# Side-chain changes in a minibinder against an Actinoplanes Panacea domain protein

The target was the antitoxin SocA-like Panacea domain-containing protein from an unclassified Actinoplanes.

Target sequence: MTFRNTYVAPMTTSASSVITAINTRRPGLKPAKQHMLMFFMQGHHLAWRDRALFDEPMHATERAVEIDASADSAEPQITDEAALNTIGYVIARYSALSPADLRTLIQASQPWQTATKPGSESRIEWAHLRDWFQRPDETDDPDDERPNRAEVAAAEAYLTSRARKLAAV

Starting binder sequence: SEEAEKLRRFFLRQLYDALELRESLIEAAAAGPSDELDDDGSTAAQVIARLRRFADDEIAFYESWLLEDRARRQ

Backbone model:
């Protein structure tokens, strides 16, 4: 156990390696959809592991997002278990959605909207992406009204209501 | 364990997000979406319907896992 937790390949893999992993698991996806899946991969990885899956910049575009990378078969296969879990999770959750569906989800996110504001450099900042996906607990900042404890409490209340309905049947 | 509790809180947040997405899609359907359509031939109504189903599937998945986890903790 401890060796897996201690041995983490250099903190990130590459965008090219992630694209290669996507191609292996879902051959034939167009680059635009691959990049949209990687938006979710990076966001969930930042939220779960508090580190980037890849370091290559991601830019907001008119349609959704773009990463300047392509598959590179010369790179080693990804062996980091955390990275493989993130990639597998996102593919299972999102890959059946159409490009229009994925674009709709991405354009609704604050990290994308912030990157597209006038005067912005179009770069999607990892800190914004992490915060959007992670939903951190309340901070000491009195101007931060993020209600993460309330969100968790609402989900718990929903579960309690569901459990009651299932037991009543 | 600490890792199991982090996973549980993560799944609770995913459930909350899926519930909120469903509510937003209900509102969008009532108001009529103003978004551009992609070249894949999807209408706004089709996107809303697919995302509604996606949200329902996500709710079901996280709900099932979380209820099972709650039962194990008994």
């Amino acid at each position: 156990m401890t060796f897996r937790n201690t041995y983490v390949a250099p903190m990130t893999t590459s965008a090219s390696s992630v694209i290669t992993a996507i191609n292996t698991r879902r051959p034939g996806l167009k680059p635009a959809k691959q990049h949209m899946l990687m938006f979710f991969m990076q966001g969930h990885h930042l939220a779960w592991r508090d580190r980037a899956l890849f370091d290559e910049p991601m830019h907001a575009t008119e349609r959704a997002v773009e990463i300047d990378a392509s598959a590179d078969s010369a790179e080693p296969q990804i062996t980091d278990e955390a990275a493989l879990n993130t990639i597998g999770y996102v593919i299972a959750r999102y890959s059946a959605l159409s490009p229009a569906d994925l674009r709709t989800l991405i354009q609704a996110s604050q990290p994308w909207q912030t990157a597209t504001k006038p005067g912005s450099e179009s770069r999607i900042e990892w800190a914004h992406l992490r915060d959007w996906f992670q939903r951190p607990d309340e901070t000491d900042d009195p101007d931060d009204e993020r209600p993460n404890r309330a969100e968790v409490a609402a989900a718990e209340a929903y579960l309690t209501s569901r459990a009651r309905k299932l037991a009543a049947v | 364990s600490e890792e199991a509790e982090k996973l549980r809180r993560f799944f609770l947040r995913q459930l909350y997000d899926a519930l909120e997405l469903r509510e937003s899609l209900i509102e969008a359907a009532a108001a009529g979406p103003s978004d551009e359509l992609d070249d894949d031939g999807s209408t706004a109504a089709q996107v809303i319907a697919r995302l509604r189903r996606f949200a329902d599937d996500e709710i079901a998945f996280y709900e099932s896992w979380l209820l099972e986890d709650r039962a194990r903790r008994q």

All structures and binding outcomes below were predicted by computer, not measured.

## Trial 1: Gln14Trp and Arg70Ser

With tryptophan in place of Gln14 and serine in place of Arg70, the binder was, by the model's reckoning, about as good as the parent sequence, which was retained. Gln14 had only grazed the target, whereas tryptophan lay against its His44 and hydrogen-bonded to its Phe133 backbone. Serine gave up Arg70's contacts with target Glu156, Leu159 and Thr160, so gain and loss may have cancelled.

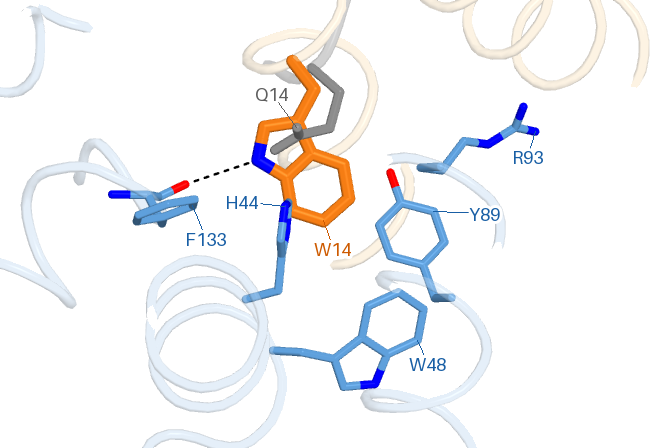
Tryptophan in place of Gln14 near target His44 and Phe133, with the old side chain gray, the new one orange and target residues blue. Dashes in these pictures mark polar contacts in a single prediction; the description keeps to bonds found in a majority of the models.

## Trial 2: Val47Leu, Phe54Leu and Glu63Met

With leucine in place of both Val47 and Phe54, and methionine in place of Glu63, predicted binding deteriorated sharply. No reliable pose emerged, leaving only the old second-helix contacts as clues. Val47 had touched target Thr104, and Phe54 had covered Arg93, Tyr94 and Leu97. Methionine could not have reproduced Glu63's salt bridge to target Arg162.

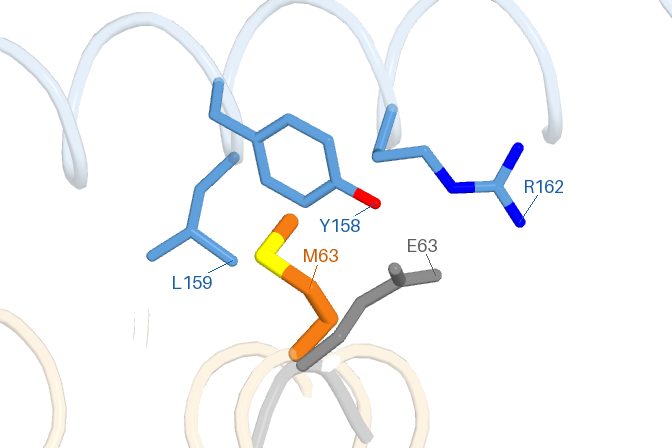
Methionine in place of Glu63, overlaid on the parent pose near target Tyr158 and Arg162.

## Trial 3: Gln14Glu, Leu21Val and Phe54Leu

The variant with glutamate in place of Gln14, valine in place of Leu21 and leucine in place of Phe54 was expected to bind less tightly than the parent sequence. In a different pose, Glu14 hydrogen-bonded to target Tyr94, and position 21 traded target Leu105 for Ala108. Leu54 kept only Leu97, suggesting that the broad aromatic ring had covered this patch better.

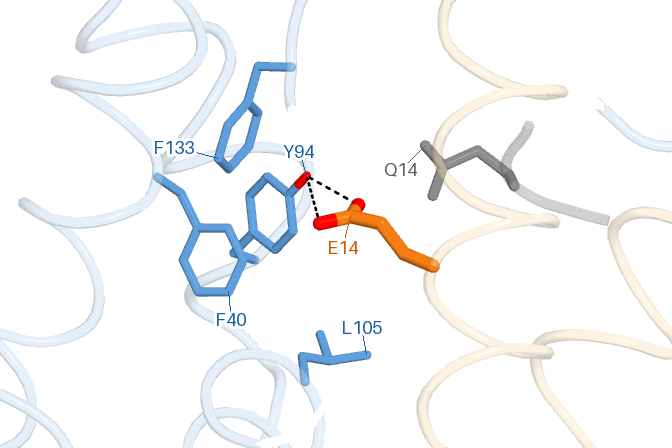
Glutamate in place of Gln14 near target Tyr94 and Phe133, with the old binder overlaid on the new pose.

## Trial 4: Phe10Glu, Leu25Ala and Pro33Leu

Glutamate in place of Phe10, alanine in place of Leu25 and leucine in place of Pro33 made a much weaker predicted binder, with no dependable pose. The old contacts explained little: Phe10 had merely brushed target His44 and Ala47, and the other two had no lasting contact. An effect on the binder's own fold was possible.

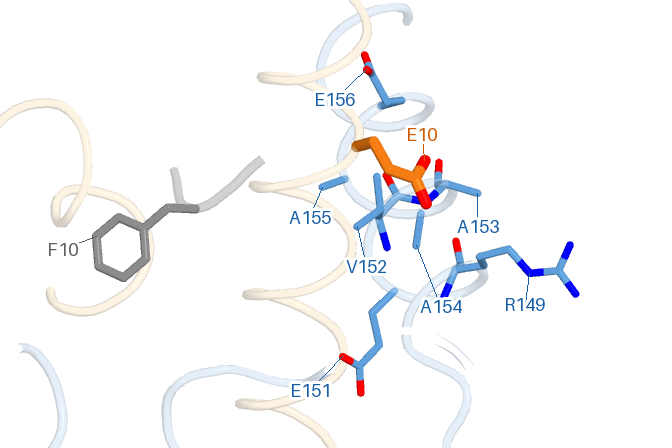
Glutamate in place of Phe10, overlaid on the parent pose, with target Arg149 and Glu151 through Glu156.

## Trial 5: Leu12Asn, Tyr16Phe and Glu58Trp

With asparagine in place of Leu12, phenylalanine in place of Tyr16 and tryptophan in place of Glu58, computed binding fell steeply, and the binder could not be placed reliably. Leu12 had rested on target Ala155 and Glu156, and Tyr16 on Glu151 and Ala154. Asparagine probably suited that helix face poorly, while tryptophan removed the charge that had paired with target Arg93.

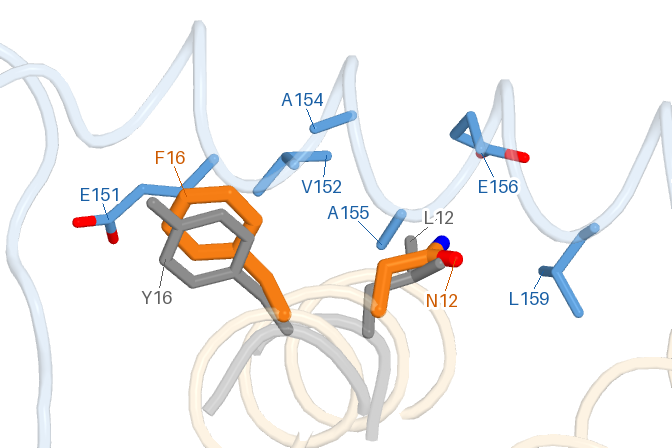
Phenylalanine in place of Tyr16 and asparagine in place of Leu12, overlaid on the parent pose near target Glu151, Ala154, Ala155 and Glu156.

## Trial 6: Arg13Pro and Leu19Ile

The variant carrying proline in place of Arg13 and isoleucine in place of Leu19 was expected to bind far less tightly, and its pose was uncertain. Arg13 had hydrogen-bonded to the backbone of target Gln134 and Arg135 and paired with Asp137, while Leu19 had touched Tyr158. Proline could make none of those bonds and, lacking a backbone NH, may also have disrupted the first helix.

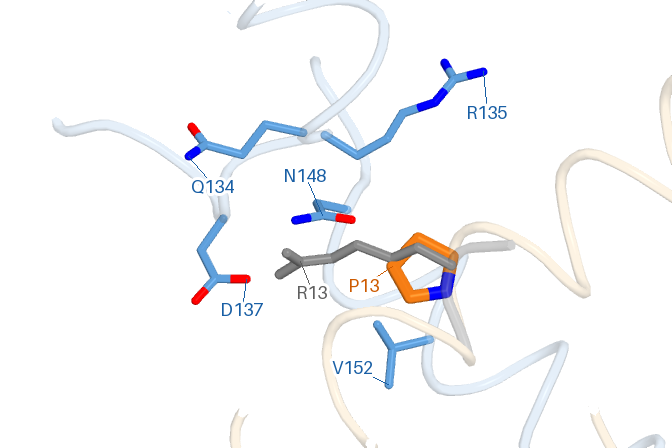
Proline in place of Arg13, overlaid on the parent pose near target Gln134, Arg135 and Asp137.

## Trial 7: Leu51Val and Leu67Tyr

By the model's reckoning, valine in place of Leu51 and tyrosine in place of Leu67 gave a far weaker binder, without a trustworthy pose. Leu51 had nestled among target Leu97, Asp101, Thr104 and Leu105, a space the shorter valine may have underfilled. Tyrosine also added bulk where Leu67 had met target Leu159.

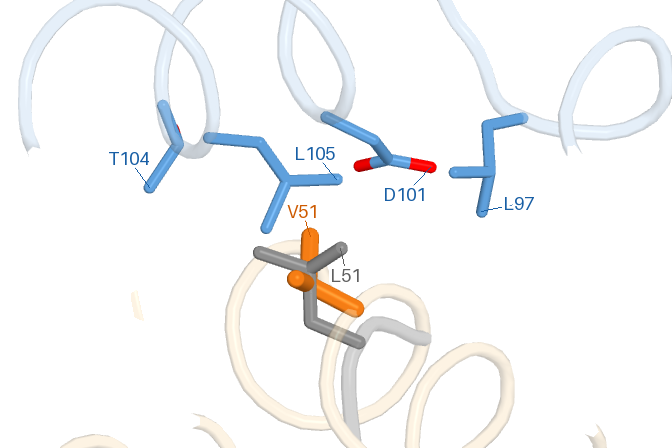
Valine in place of Leu51, overlaid on the parent pose among target Leu97, Asp101, Thr104 and Leu105.

## Trial 8: Glu36Arg, Val47Gln and Glu63Trp

With arginine in place of Glu36, glutamine in place of Val47 and tryptophan in place of Glu63, predicted binding deteriorated greatly, and the pose was unresolved. Glu36 had no regular target partner. As in trial 2, the binder had lost both the compact valine against target Thr104 and the carboxylate linking Tyr158 and Arg162, so their effects could not be separated.

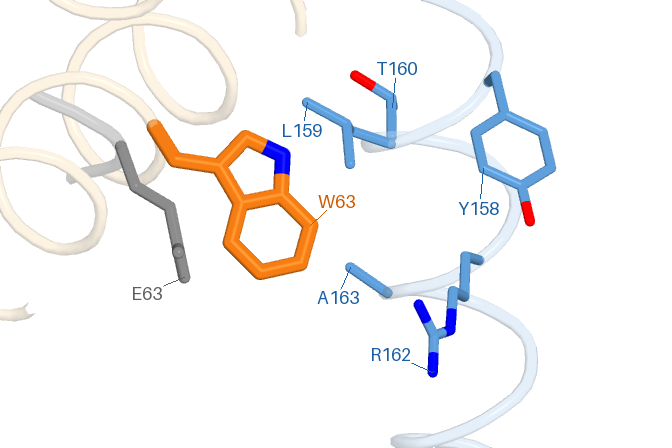
Tryptophan in place of Glu63 near target Tyr158, Leu159 and Arg162.

## Trial 9: Leu21Ser and Val47Leu

The variant with serine in place of Leu21 and leucine in place of Val47 was expected to bind much less tightly, with no convincing pose. Serine removed the hydrophobic side chain that had met target Leu105, and leucine may have crowded Thr104. All three replacements of Val47 had now accompanied large losses, though never alone.

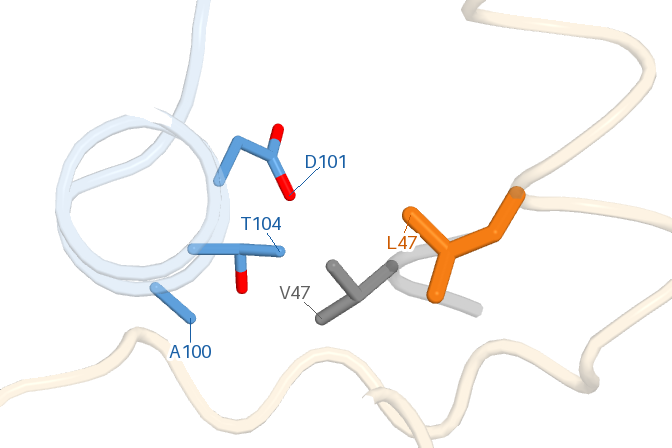
Leucine in place of Val47, overlaid on the parent pose near target Ala100, Asp101 and Thr104.

## Trial 10: Leu7Gln, Phe10Tyr and Pro33Gly

Glutamine in place of Leu7, tyrosine in place of Phe10 and glycine in place of Pro33 made a stronger predicted binder, which became the parent sequence. Gln7 still lay against target Trp48, and Gly33 made no lasting contact. Where phenylalanine had made only glancing contact, Tyr10 hydrogen-bonded to target His44 and settled against Ala47 and Trp48. Its hydroxyl was a plausible contributor, although the three changes came together.

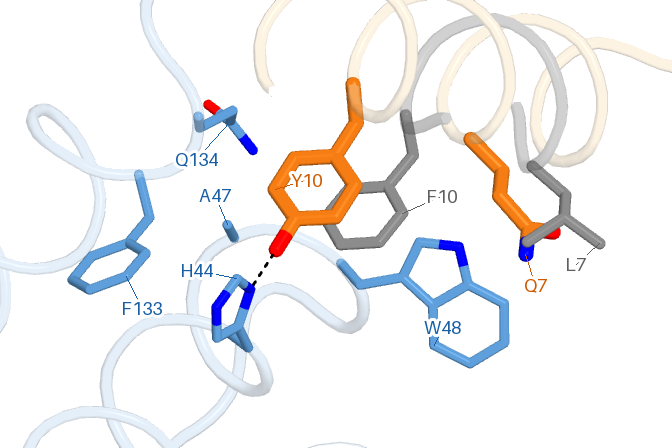
Tyrosine in place of Phe10 and glutamine in place of Leu7 near target His44, Ala47 and Trp48.

## Trial 11: Gln7Leu, Tyr10Phe and Arg70Met

With leucine in place of Gln7, phenylalanine in place of Tyr10 and methionine in place of Arg70, modelled binding declined. Packing against target Ala47, Trp48 and Leu159 survived, but Phe10 lost the hydrogen bond to His44 and Met70 the one to Thr160. Nonpolar contact alone apparently did not replace those bonds.

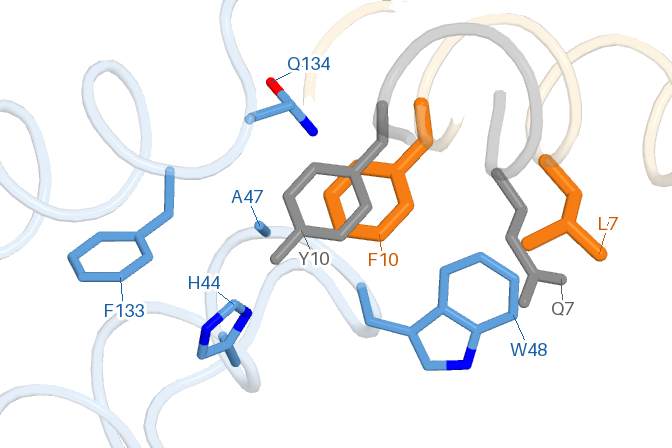
Phenylalanine in place of Tyr10 and leucine in place of Gln7 near target His44, Ala47 and Trp48.

## Trial 12: Leu12Asp and Glu63Gln

The variant with aspartate in place of Leu12 and glutamine in place of Glu63 was expected to bind less tightly than the parent sequence. The pose shifted, and position 12 exchanged its packing on target Ala155 and Glu156 for a backbone hydrogen bond with Arg135. Neutral Gln63 held neither Tyr158 nor Arg162 on the target. This fitted a need for hydrophobicity at 12, negative charge at 63, or both.

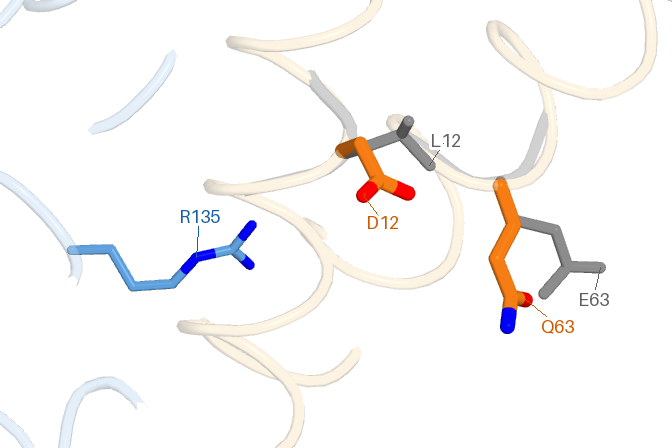
Glutamine in place of Glu63 and aspartate in place of Leu12, with target Arg135 and the old binder overlaid on the new pose.

## Trial 13: Gln14Arg and Leu66Phe

By the model's reckoning, arginine in place of Gln14 and phenylalanine in place of Leu66 gave a stronger binder, and both were carried forward. Arg14 kept the hydrogen bond that glutamine had by then formed with the target's Phe133 backbone, and added packing against His44, probably through its longer reach. Phe66 still met target Leu159, although binder Leu67 and Arg70 lost touch with it.

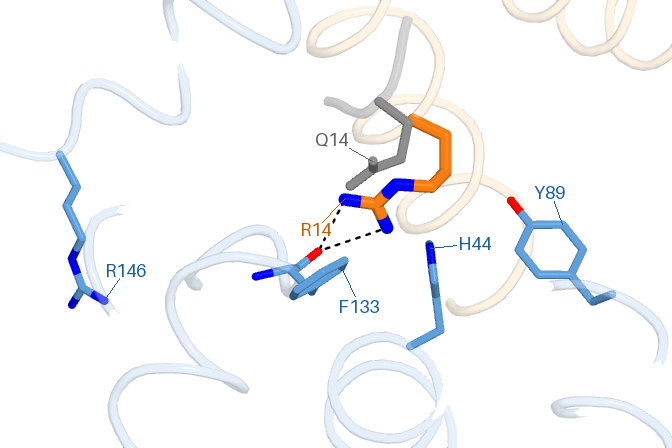
Arginine in place of Gln14 near target His44 and Phe133.

## Trial 14: Glu36Asp and Glu58Met

With aspartate in place of Glu36 and methionine in place of Glu58, predicted binding deteriorated. Position 36 remained without a steady partner. Met58 still touched target Arg93 but could not form a salt bridge, a likely cost. Binder Lys6 also lost its hold on target Trp48.

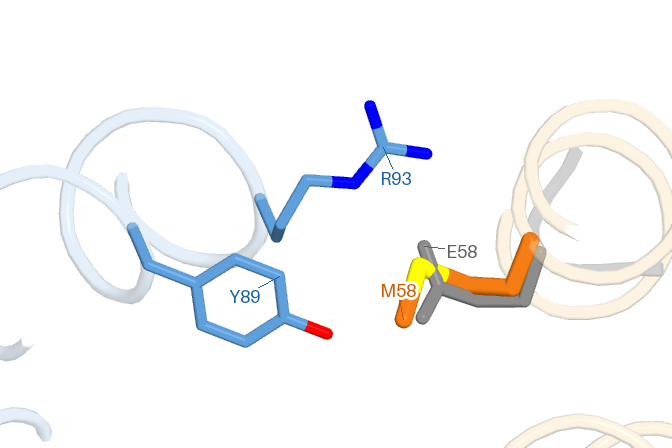
Methionine in place of Glu58 near target Tyr89 and Arg93.

## Trial 15: Arg13Asp and Glu58Asp

The variant with aspartate in place of both Arg13 and Glu58 was expected to bind far less tightly. Local contacts did not explain this, since Asp13 still touched target Arg135 and Asp58 still paired with Arg93. Elsewhere, binder Lys6 and Gln7 let go of target Trp48, and binder Arg14 came near the like charge of Arg135, hinting at a less well seated first helix.

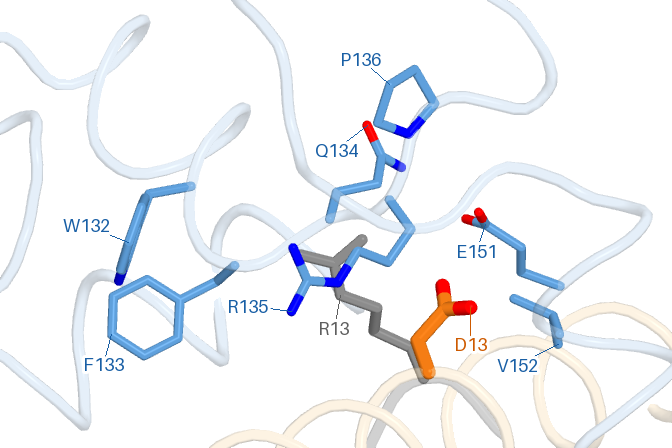
Aspartate in place of Arg13 near target Gln134, Arg135 and Glu151.

## Trial 16: Asp39Glu and Phe66Leu

Glutamate in place of Asp39 and leucine in place of Phe66 made a stronger predicted binder, the new parent sequence. Both kept their partners: the loop acid paired with target Arg63, and position 66 touched Leu159. Elsewhere, binder Glu3 gained a salt bridge to target Arg49 and Tyr10 reached Gln134, although Arg13 sat near the like-charged Arg135. The contacts did not show which change helped, but Phe66 was evidently dispensable.

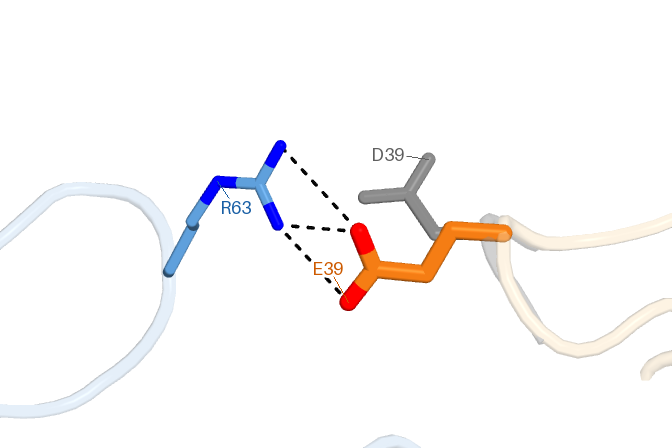
Glutamate in place of Asp39 beside target Arg63.

## Trial 17: Arg9Lys and Arg50Leu

With lysine in place of Arg9 and leucine in place of Arg50, computed binding dropped sharply. Lys9 kept the charge but lost the salt bridge to target Asp137, and Leu50 retained none of arginine's contacts with Ser98 and Asp101. The pose moved and Tyr10's bond to target His44 vanished, suggesting that one or both arginines had helped to position the binder.

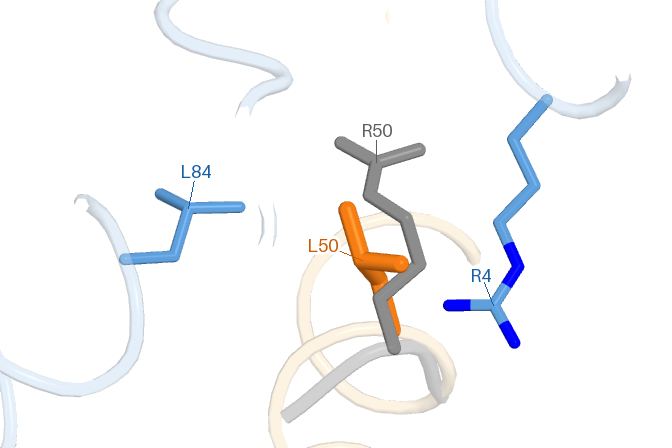
Leucine in place of Arg50, with target Arg4 and Leu84 and the old binder overlaid on the new pose.

## Trial 18: Arg9Gln, Glu39Ser and Glu58Arg

The variant with glutamine in place of Arg9, serine in place of Glu39 and arginine in place of Glu58 was expected to bind much less tightly, and no reliable pose was found. The old residues had formed salt bridges with target Asp137, Arg63 and Arg93, respectively. Besides removing those pairings, the changes probably set Arg58 against a like charge.

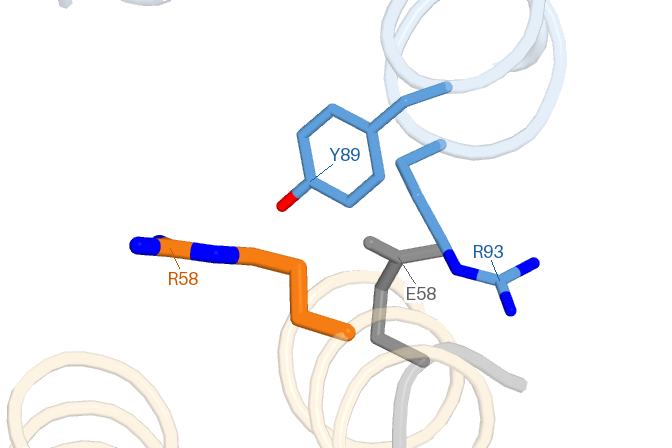
Arginine in place of Glu58 near target Tyr89 and Arg93.

## The resulting design and what the target wanted

The best design came from trial 16 and was predicted to bind far better than the start, in a confidently modelled complex. It carried Gln7, Tyr10, Arg14, Gly33 and Glu39, with position 66 back at leucine.

Final binder sequence: SEEAEKQRRYFLRRLYDALELRESLIEAAAAGGSDELDEDGSTAAQVIARLRRFADDEIAFYESWLLEDRARRQ

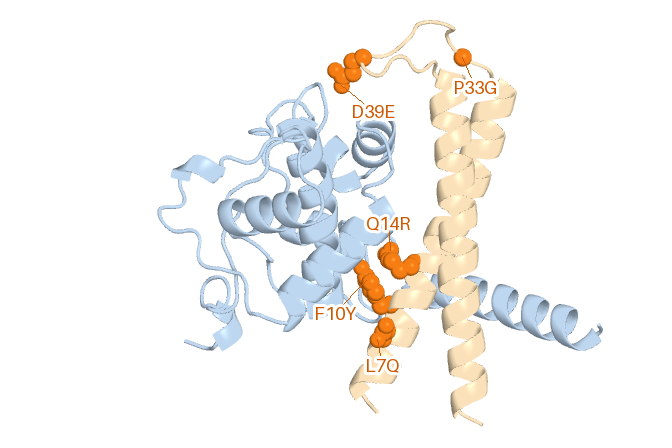
The whole final complex, with the target pale blue, the binder pale orange and side chains that differ from the start as orange spheres.

Every trial combined changes, so preferences at single positions remained inferences. On the binder's first helix, the predictions favored a hydrogen-bonding aromatic at 10 for target His44 and Trp48, and arginine at 14 for His44 and the Phe133 backbone. They also favored keeping arginine at 9 and 13, near the target's Gln134 to Asp137 loop.

Hydrophobic side chains carried two patches. Binder Leu12, Leu15, Leu19, Leu66 and Leu67 lined the target helix bearing Ala155, Tyr158 and Leu159, while Leu21, Val47, Leu51 and Phe54 covered the region from Tyr94 to Leu105. Around them, the predictions favored matched charges: glutamate at binder positions 39, 58 and 63 for target Arg63, Arg93 and Arg162, and arginine at 50 for Asp101.

The predictions argued against neutralizing or reversing those charges, putting polar residues at 12 or 21, resizing 47, 51 or 54, and placing proline or aspartate at 13.